The starting design is a 65-residue helical minibinder that lays its first and third helices against a largely helical surface of an Rrf2 family transcriptional regulator from Erysipelotrichaceae. All structures and binding effects described here are computed, not measured.

Target sequence: MKLTTKSRYAVRVLIGCAIFEDQGLITVKSASRHLQLSAKYIETIFIELKKANYITSVRGHKGGYKLSIRPEDITIYSVIMAMEPVDGLAPRRDNPDALSRFVYREVWYRAGAELKMFLNDVTIADLIKEKGGIEAIRKTQWYKDYYEIDPKERRNLGL

Starting binder sequence: MSSSSSGEMTKRAAFVLLSIMEQDAENVEEAKKIARKIMKENGYPEDEEALNKAIYLWKLVKALQ

The two are predicted to dock like this:
Amino acid sequence: MKLTTKSRYAVRVLIGCAIFEDQGLITVKSASRHLQLSAKYIETIFIELKKANYITSVRGHKGGYKLSIRPEDITIYSVIMAMEPVDGLAPRRDNPDALSRFVYREVWYRAGAELKMFLNDVTIADLIKEKGGIEAIRKTQWYKDYYEIDPKERRNLGL
Amino acid sequence: MSSSSSGEMTKRAAFVLLSIMEQDAENVEEAKKIARKIMKENGYPEDEEALNKAIYLWKLVKALQ
């Protein structure tokens, strides 16, 4: 299992979709601004999340993305698997000796399995609760960008 | 002060782990510093079980990468 920067941003995108669902749809432009990443990189994340059926696109002037699955049904492990090409500790591609295969099975594979079980027990809904409730969320740049921007300004920015 | 349930501790540890990873901690002491700050900001600065679990899992992530 590989926990890359892409996987971490995908989790942030899904949290954003869940928190701001009642404020409007999340766009490539708004997510690019909040996460300070290129629009092309954010678009790649949205494409992969849509392929995995975590989000769906909504057409129109106020279009964007919204969750297809409830936050309580999305595990952190499932997001990682959607963003990464390989499920954890794939066997080495060369022909390692018997000792290397034994160590892989008894140490690295088991360590990866423990991490998988842990992350598969935690959902996007759980992370929203653990961001410290409404007051802690109000201190984040996401909240300030969504709740403290004039609705007219939000439309002008493509939110 | 009484600690949270085991399920709540597990979810706190996951949040702390992911937050440590987002800040790219380079060593255990830096990871602990980040974790304690995150826990304080989120209202459970005394949950040493969640801290220890998050650091253990962070070490596993670093070893597997």

Both binder helices rest on the target's Phe118. Helix 1 also covers the target's Val122 and Leu127, with salt bridges from binder Lys11 to target Asp126 and binder Glu22 to target Arg12. Helix 3 runs along the target's Trp108, Glu114 and Leu115. Each candidate carries substitutions in the binder and is compared with the baseline, the best design so far.

The first candidate combines Glu22 to Ile with Leu57 to Val. Glu22 pairs with the target's Arg12, and Leu57 lies against its Leu115 and Phe118. Predicted affinity falls, and no reliable binding pose emerges. Losing the salt bridge may contribute, as may putting β-branched residues into helices.

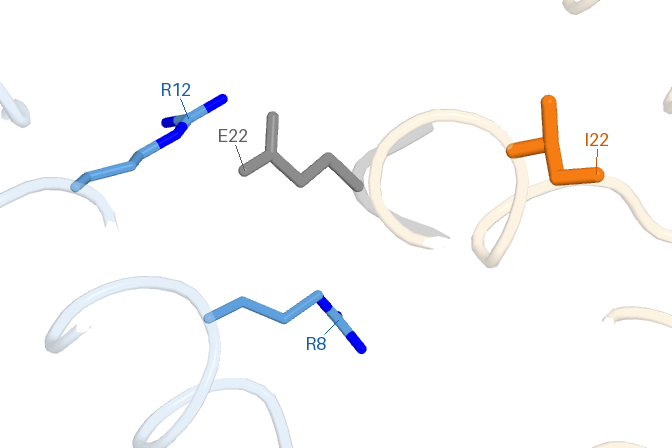
Glu22 to Ile, overlaid on the earlier pose near target Arg8 and Arg12, with the old side chain gray, the new one orange and target residues blue. Dashes in these pictures mark polar contacts in a single prediction; the discussion ignores those that don't recur across predictions.

Leu57 to Asn alters that same contact with the target's Leu115 and Phe118. The modelled interface improves greatly, and this becomes the baseline. Asn57 keeps both neighbours, while binder Lys11, Leu17 and Leu18 gain contacts with target Glu130, Phe118 and Leu3, respectively. Binder Asp24 and Lys53 lose their salt bridges. A polar residue is a surprising fit here, and the shifts elsewhere suggest that the binder settles differently.

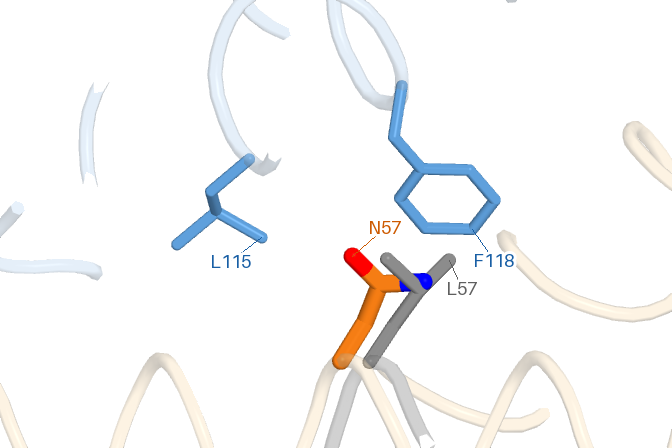
Leu57 to Asn, beside target Leu115 and Phe118.

Glu22 to Trp replaces an acid that now bridges the target's Arg8 and Arg12. The candidate is predicted to bind more weakly and is set aside. Trp22 lies against both arginines and hydrogen-bonds to the Arg8 backbone, but this apparently cannot make up for the missing charge.

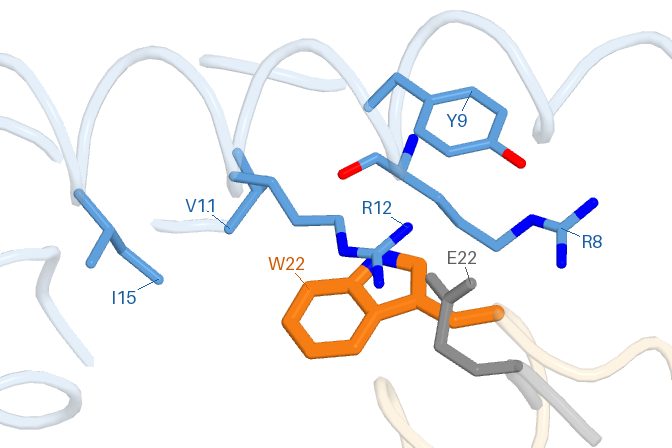
Glu22 to Trp, with target Arg8, Arg12 and nearby residues.

Next come Met21 to Leu and Tyr56 to His. Met21 touches the target's Arg8 and makes a backbone hydrogen bond with it, while Tyr56 hydrogen-bonds to its Glu114. Predicted affinity rises, and both substitutions enter the baseline. Leu21 contacts target Leu3 as well as Arg8, His56 preserves the bond to Glu114, and binder Leu60 now reaches Glu114 too. Better packing is plausible, though neither substitution can be credited alone.

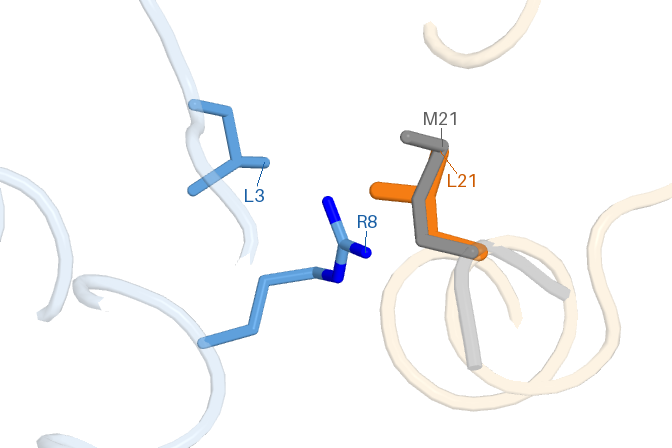
Met21 to Leu, beside target Leu3 and Arg8.

Another candidate joins Ala13 to Ile, Asn42 to Lys and Lys53 to Leu. Ala13 and Lys53 sit against the target's Phe118, and Asn42, in helix 2, grazes its Glu130 and Lys131. By the model, this candidate is far less likely to bind, and it has no dependable pose. Ile13 might crowd Phe118, or Lys42 might repel Lys131, but the effects cannot be separated.

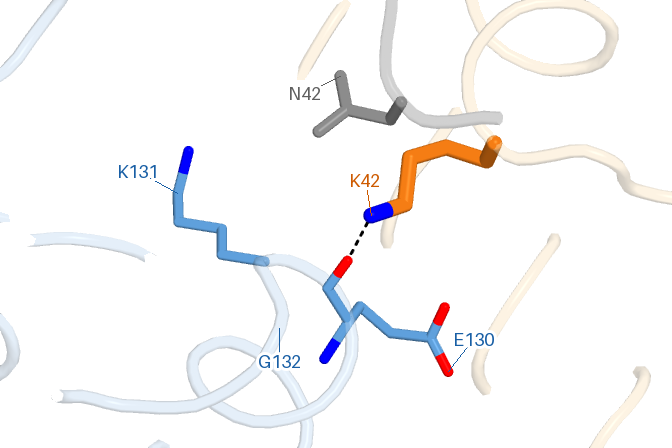
Asn42 to Lys, near target Glu130 and Lys131.

Leu21 to Phe enlarges the side chain touching the target's Leu3 and Arg8. The modelled interaction gets much weaker, so Leu21 stays. Phe21 has the same partners, while binder Lys11 loses its contact with target Glu130. The rigid ring may fit this spot less well than an aliphatic chain.

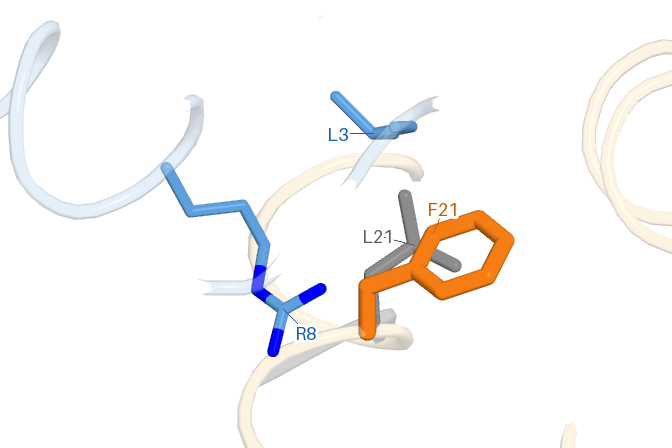
Leu21 to Phe, beside target Leu3 and Arg8.

Glu22 to Ile, His56 to Glu and Asn57 to Val together alter the contacts with the target's arginine pair, its Glu114, and its Leu115 and Phe118. The modelled interface deteriorates sharply, leaving no convincing pose, and the baseline stands. One plausible reading is electrostatic: the arginines lose their partner, and Glu114 faces another acid.

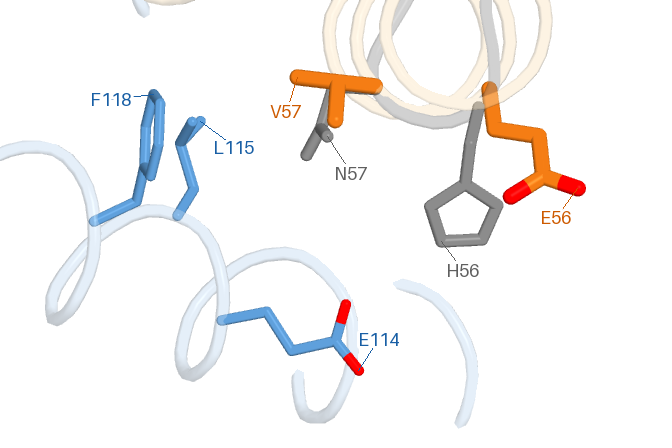
Asn57 to Val and His56 to Glu, near target Glu114, Leu115 and Phe118.

Leu17 to Met changes a residue resting on the target's Phe118. Predicted affinity is essentially unchanged, and Leu17 is retained. Met17 makes the same contact, suggesting that either hydrophobic chain serves.

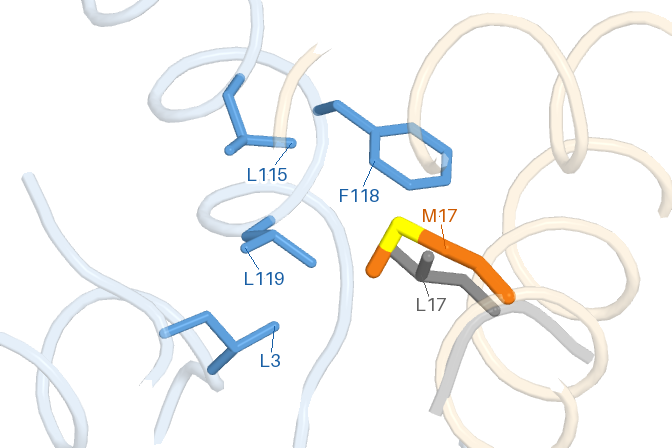
Leu17 to Met, with target Phe118, Leu3, Leu115 and Leu119.

Lys11 to His is paired with His56 to Arg. Lys11 forms a salt bridge with the target's Asp126 and touches its Glu130, while His56 bonds to its Glu114. The modelled interaction holds about level, so the baseline stays. His11 hydrogen-bonds to Asp126, and Arg56 forms a salt bridge with Glu114. Each acid still has a suitable partner, although opposing effects could be cancelling.

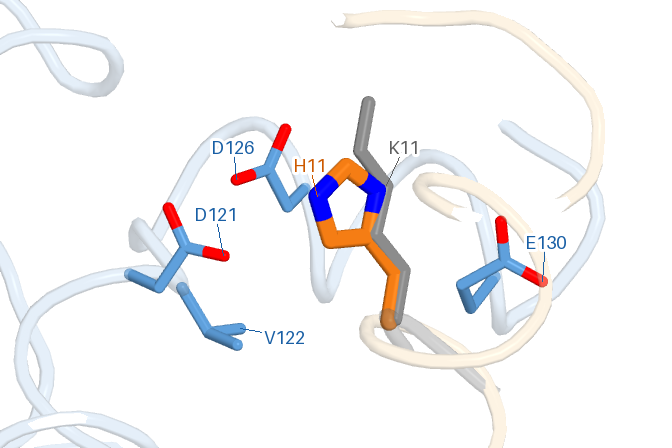
Lys11 to His, among target Asp121, Val122, Asp126 and Glu130.

Leu17 to Asn, Ala63 to Pro and Leu64 to Gln arrive together. Leu17 touches the target's Phe118, Ala63 its Trp108, and Leu64 both Trp108 and Ala111. Predicted affinity falls steeply, no pose is trustworthy, and the candidate is dropped. Polar amides replace hydrophobic contacts and proline tends to break helices, so several causes are possible.

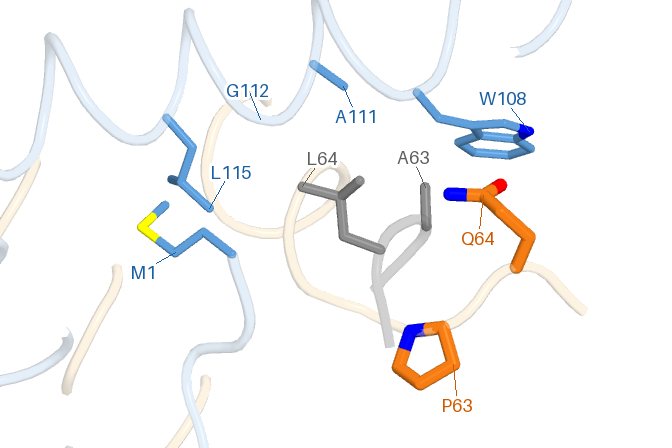
Leu64 to Gln and Ala63 to Pro, overlaid on the earlier pose near target Trp108 and Ala111.

Glu22 to Leu exchanges the partner of the target's Arg8 and Arg12 for an uncharged chain. This candidate is predicted to bind far more weakly and finds no reliable pose, so Glu22 remains. Leucine suits helices well, which points to the lost charge as the likely cause, in agreement with the Trp22 result.

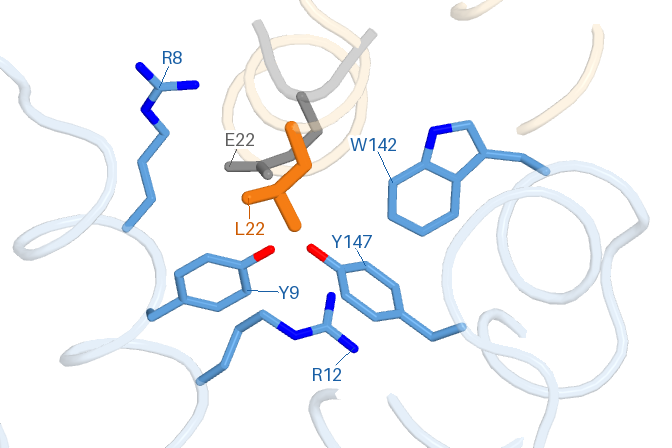
Glu22 to Leu, with target Arg8, Tyr9 and Arg12.

Leu21 to Asp and Asn57 to Pro affect the contacts with the target's Leu3 and Arg8 and with its Leu115 and Phe118, respectively. The model makes binding much less likely, with no settled pose, and neither substitution is kept. Aspartate could pair with Arg8 but is a poor neighbour for Leu3, and proline probably distorts helix 3.

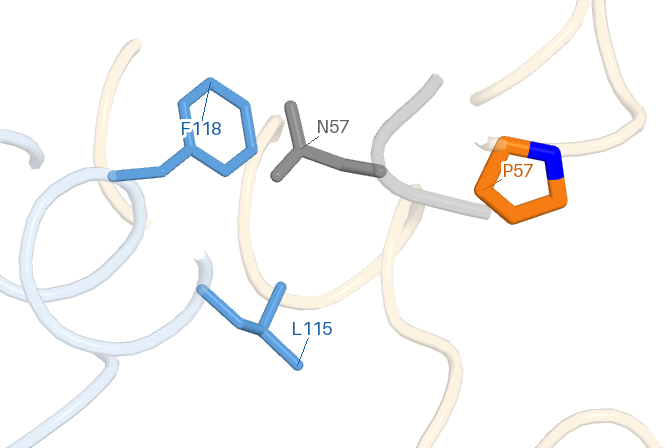
Asn57 to Pro, overlaid on the earlier pose beside target Leu115 and Phe118.

His56 to Ser shortens the side chain that hydrogen-bonds to the target's Glu114. The modelled interface deteriorates markedly, and His56 stays. Ser56 makes no lasting contact with the target. Serine can donate a hydrogen bond, but it seems to lack the reach of Tyr, His or Arg.

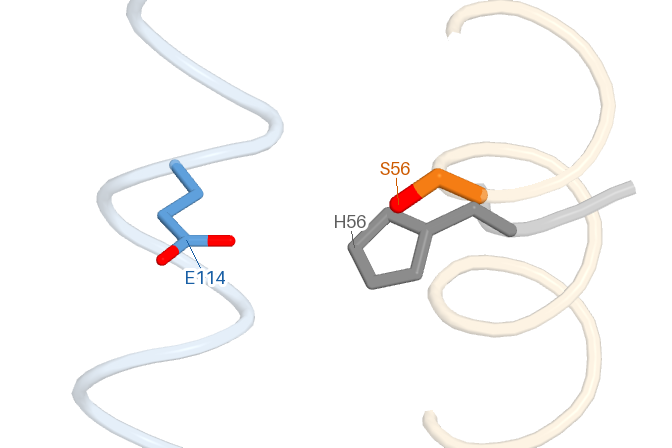
His56 to Ser, near target Glu114.

Ser19 to Glu changes a helix 1 residue with no consistent target contact. The modelled interaction gets stronger, and Glu19 joins the baseline. It only brushes the target's Lys131, while binder Leu60 gains a contact with target Leu115. Attraction to the lysine is a reasonable explanation, and glutamate also favors helices more than serine does.

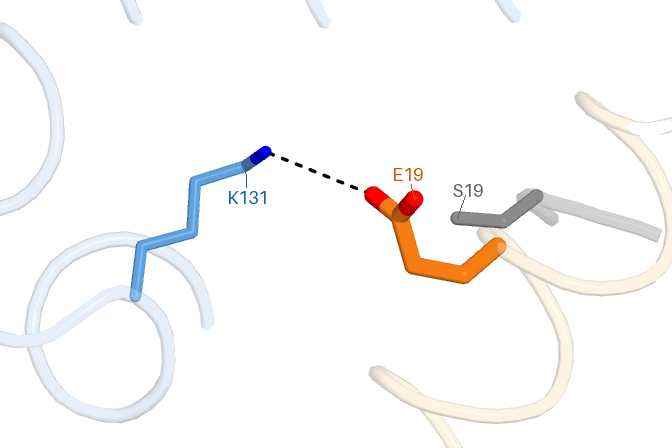
Ser19 to Glu, near target Lys131.

Asn57 to Asp comes with Ala63 to Gln. Asn57 lies on the target's Leu115 and Phe118, and Ala63 on its Trp108. Predicted affinity falls a long way, no credible pose remains, and both are discarded. Aspartate matches asparagine in size but brings a charge beside hydrophobic residues and near target Glu114. That may be costly, though Gln63 could share the blame.

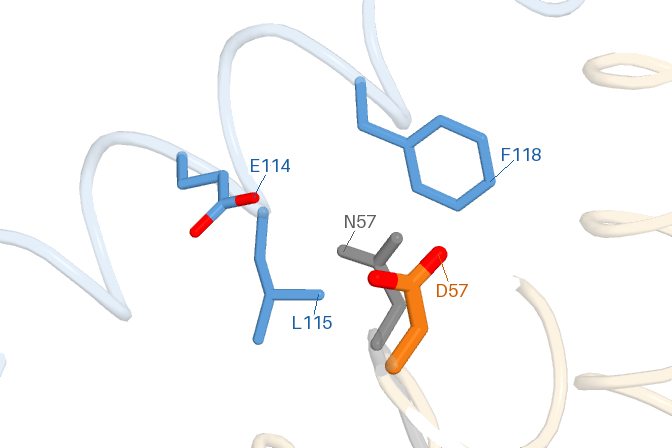
Asn57 to Asp, near target Glu114, Leu115 and Phe118.

Met9 to Asp, Phe15 to Val and Gln23 to Asn are made together. Of the old residues, only Phe15 holds a steady contact, spanning the target's Leu127, Glu130 and Lys131. The candidate is predicted to bind more tightly and becomes the baseline. Val15 touches only Leu127, and Asp9 and Asn23 stay clear of the target. Binder Arg12 and Tyr44 now reach target Glu130, with Tyr44 hydrogen-bonding to its backbone, while binder Leu17, Lys53 and Ala63 lose contacts. Removing the ring may make room around Glu130, but no candidate isolates that substitution.

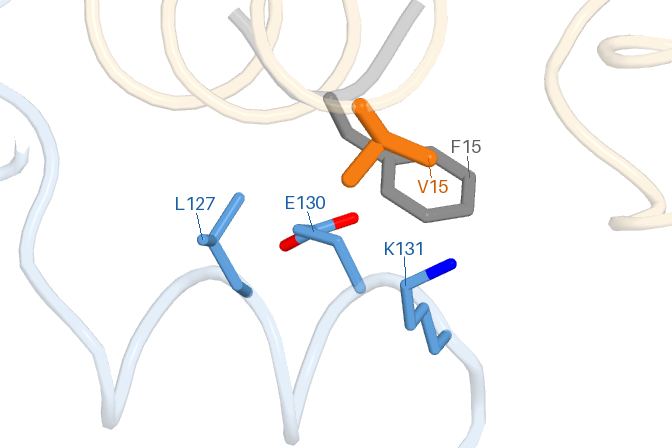
Phe15 to Val, with target Leu127, Glu130 and Lys131.

This is the best design overall, predicted to bind far more tightly than the start and modelled in a confident pose. It carries Asp9, Val15, Glu19, Leu21, Asn23, His56 and Asn57.

Final binder sequence: MSSSSSGEDTKRAAVVLLEILENDAENVEEAKKIARKIMKENGYPEDEEALNKAIHNWKLVKALQ

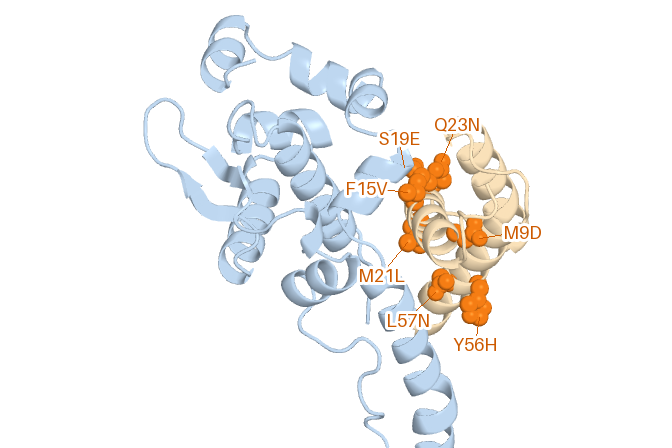
The final complex, with the target pale blue, the binder pale orange and side chains that differ from the start as orange spheres.

For this target, the predictions favor a closely packed centre with complementary charges around it. Binder Thr10, Ala13 and Ala14 offer small side chains to target Phe118, and the neutral Asn57 suits Leu115 and Phe118 better than leucine does. Aliphatic residues cover the other hydrophobic surfaces: binder Val15 and Leu18 on target Leu127, Leu21 on Leu3, Leu60 and Val61 on Leu115, and Leu64 on Trp108.

Around that centre, the model favors an acid at binder position 22 for the target's arginines, and a hydrogen-bond donor at 56 long enough to reach target Glu114. Binder Glu19 forms a salt bridge with target Lys131 in the final model, and binder Lys11 and Arg12 pair with target Asp126 and Glu130. The predictions argue most clearly against a hydrophobic residue at 22, phenylalanine at 21 and serine at 56. Prolines in helix 3 and acids at 21, 56 or 57 also look unfavorable, though they appear only in combination with other substitutions.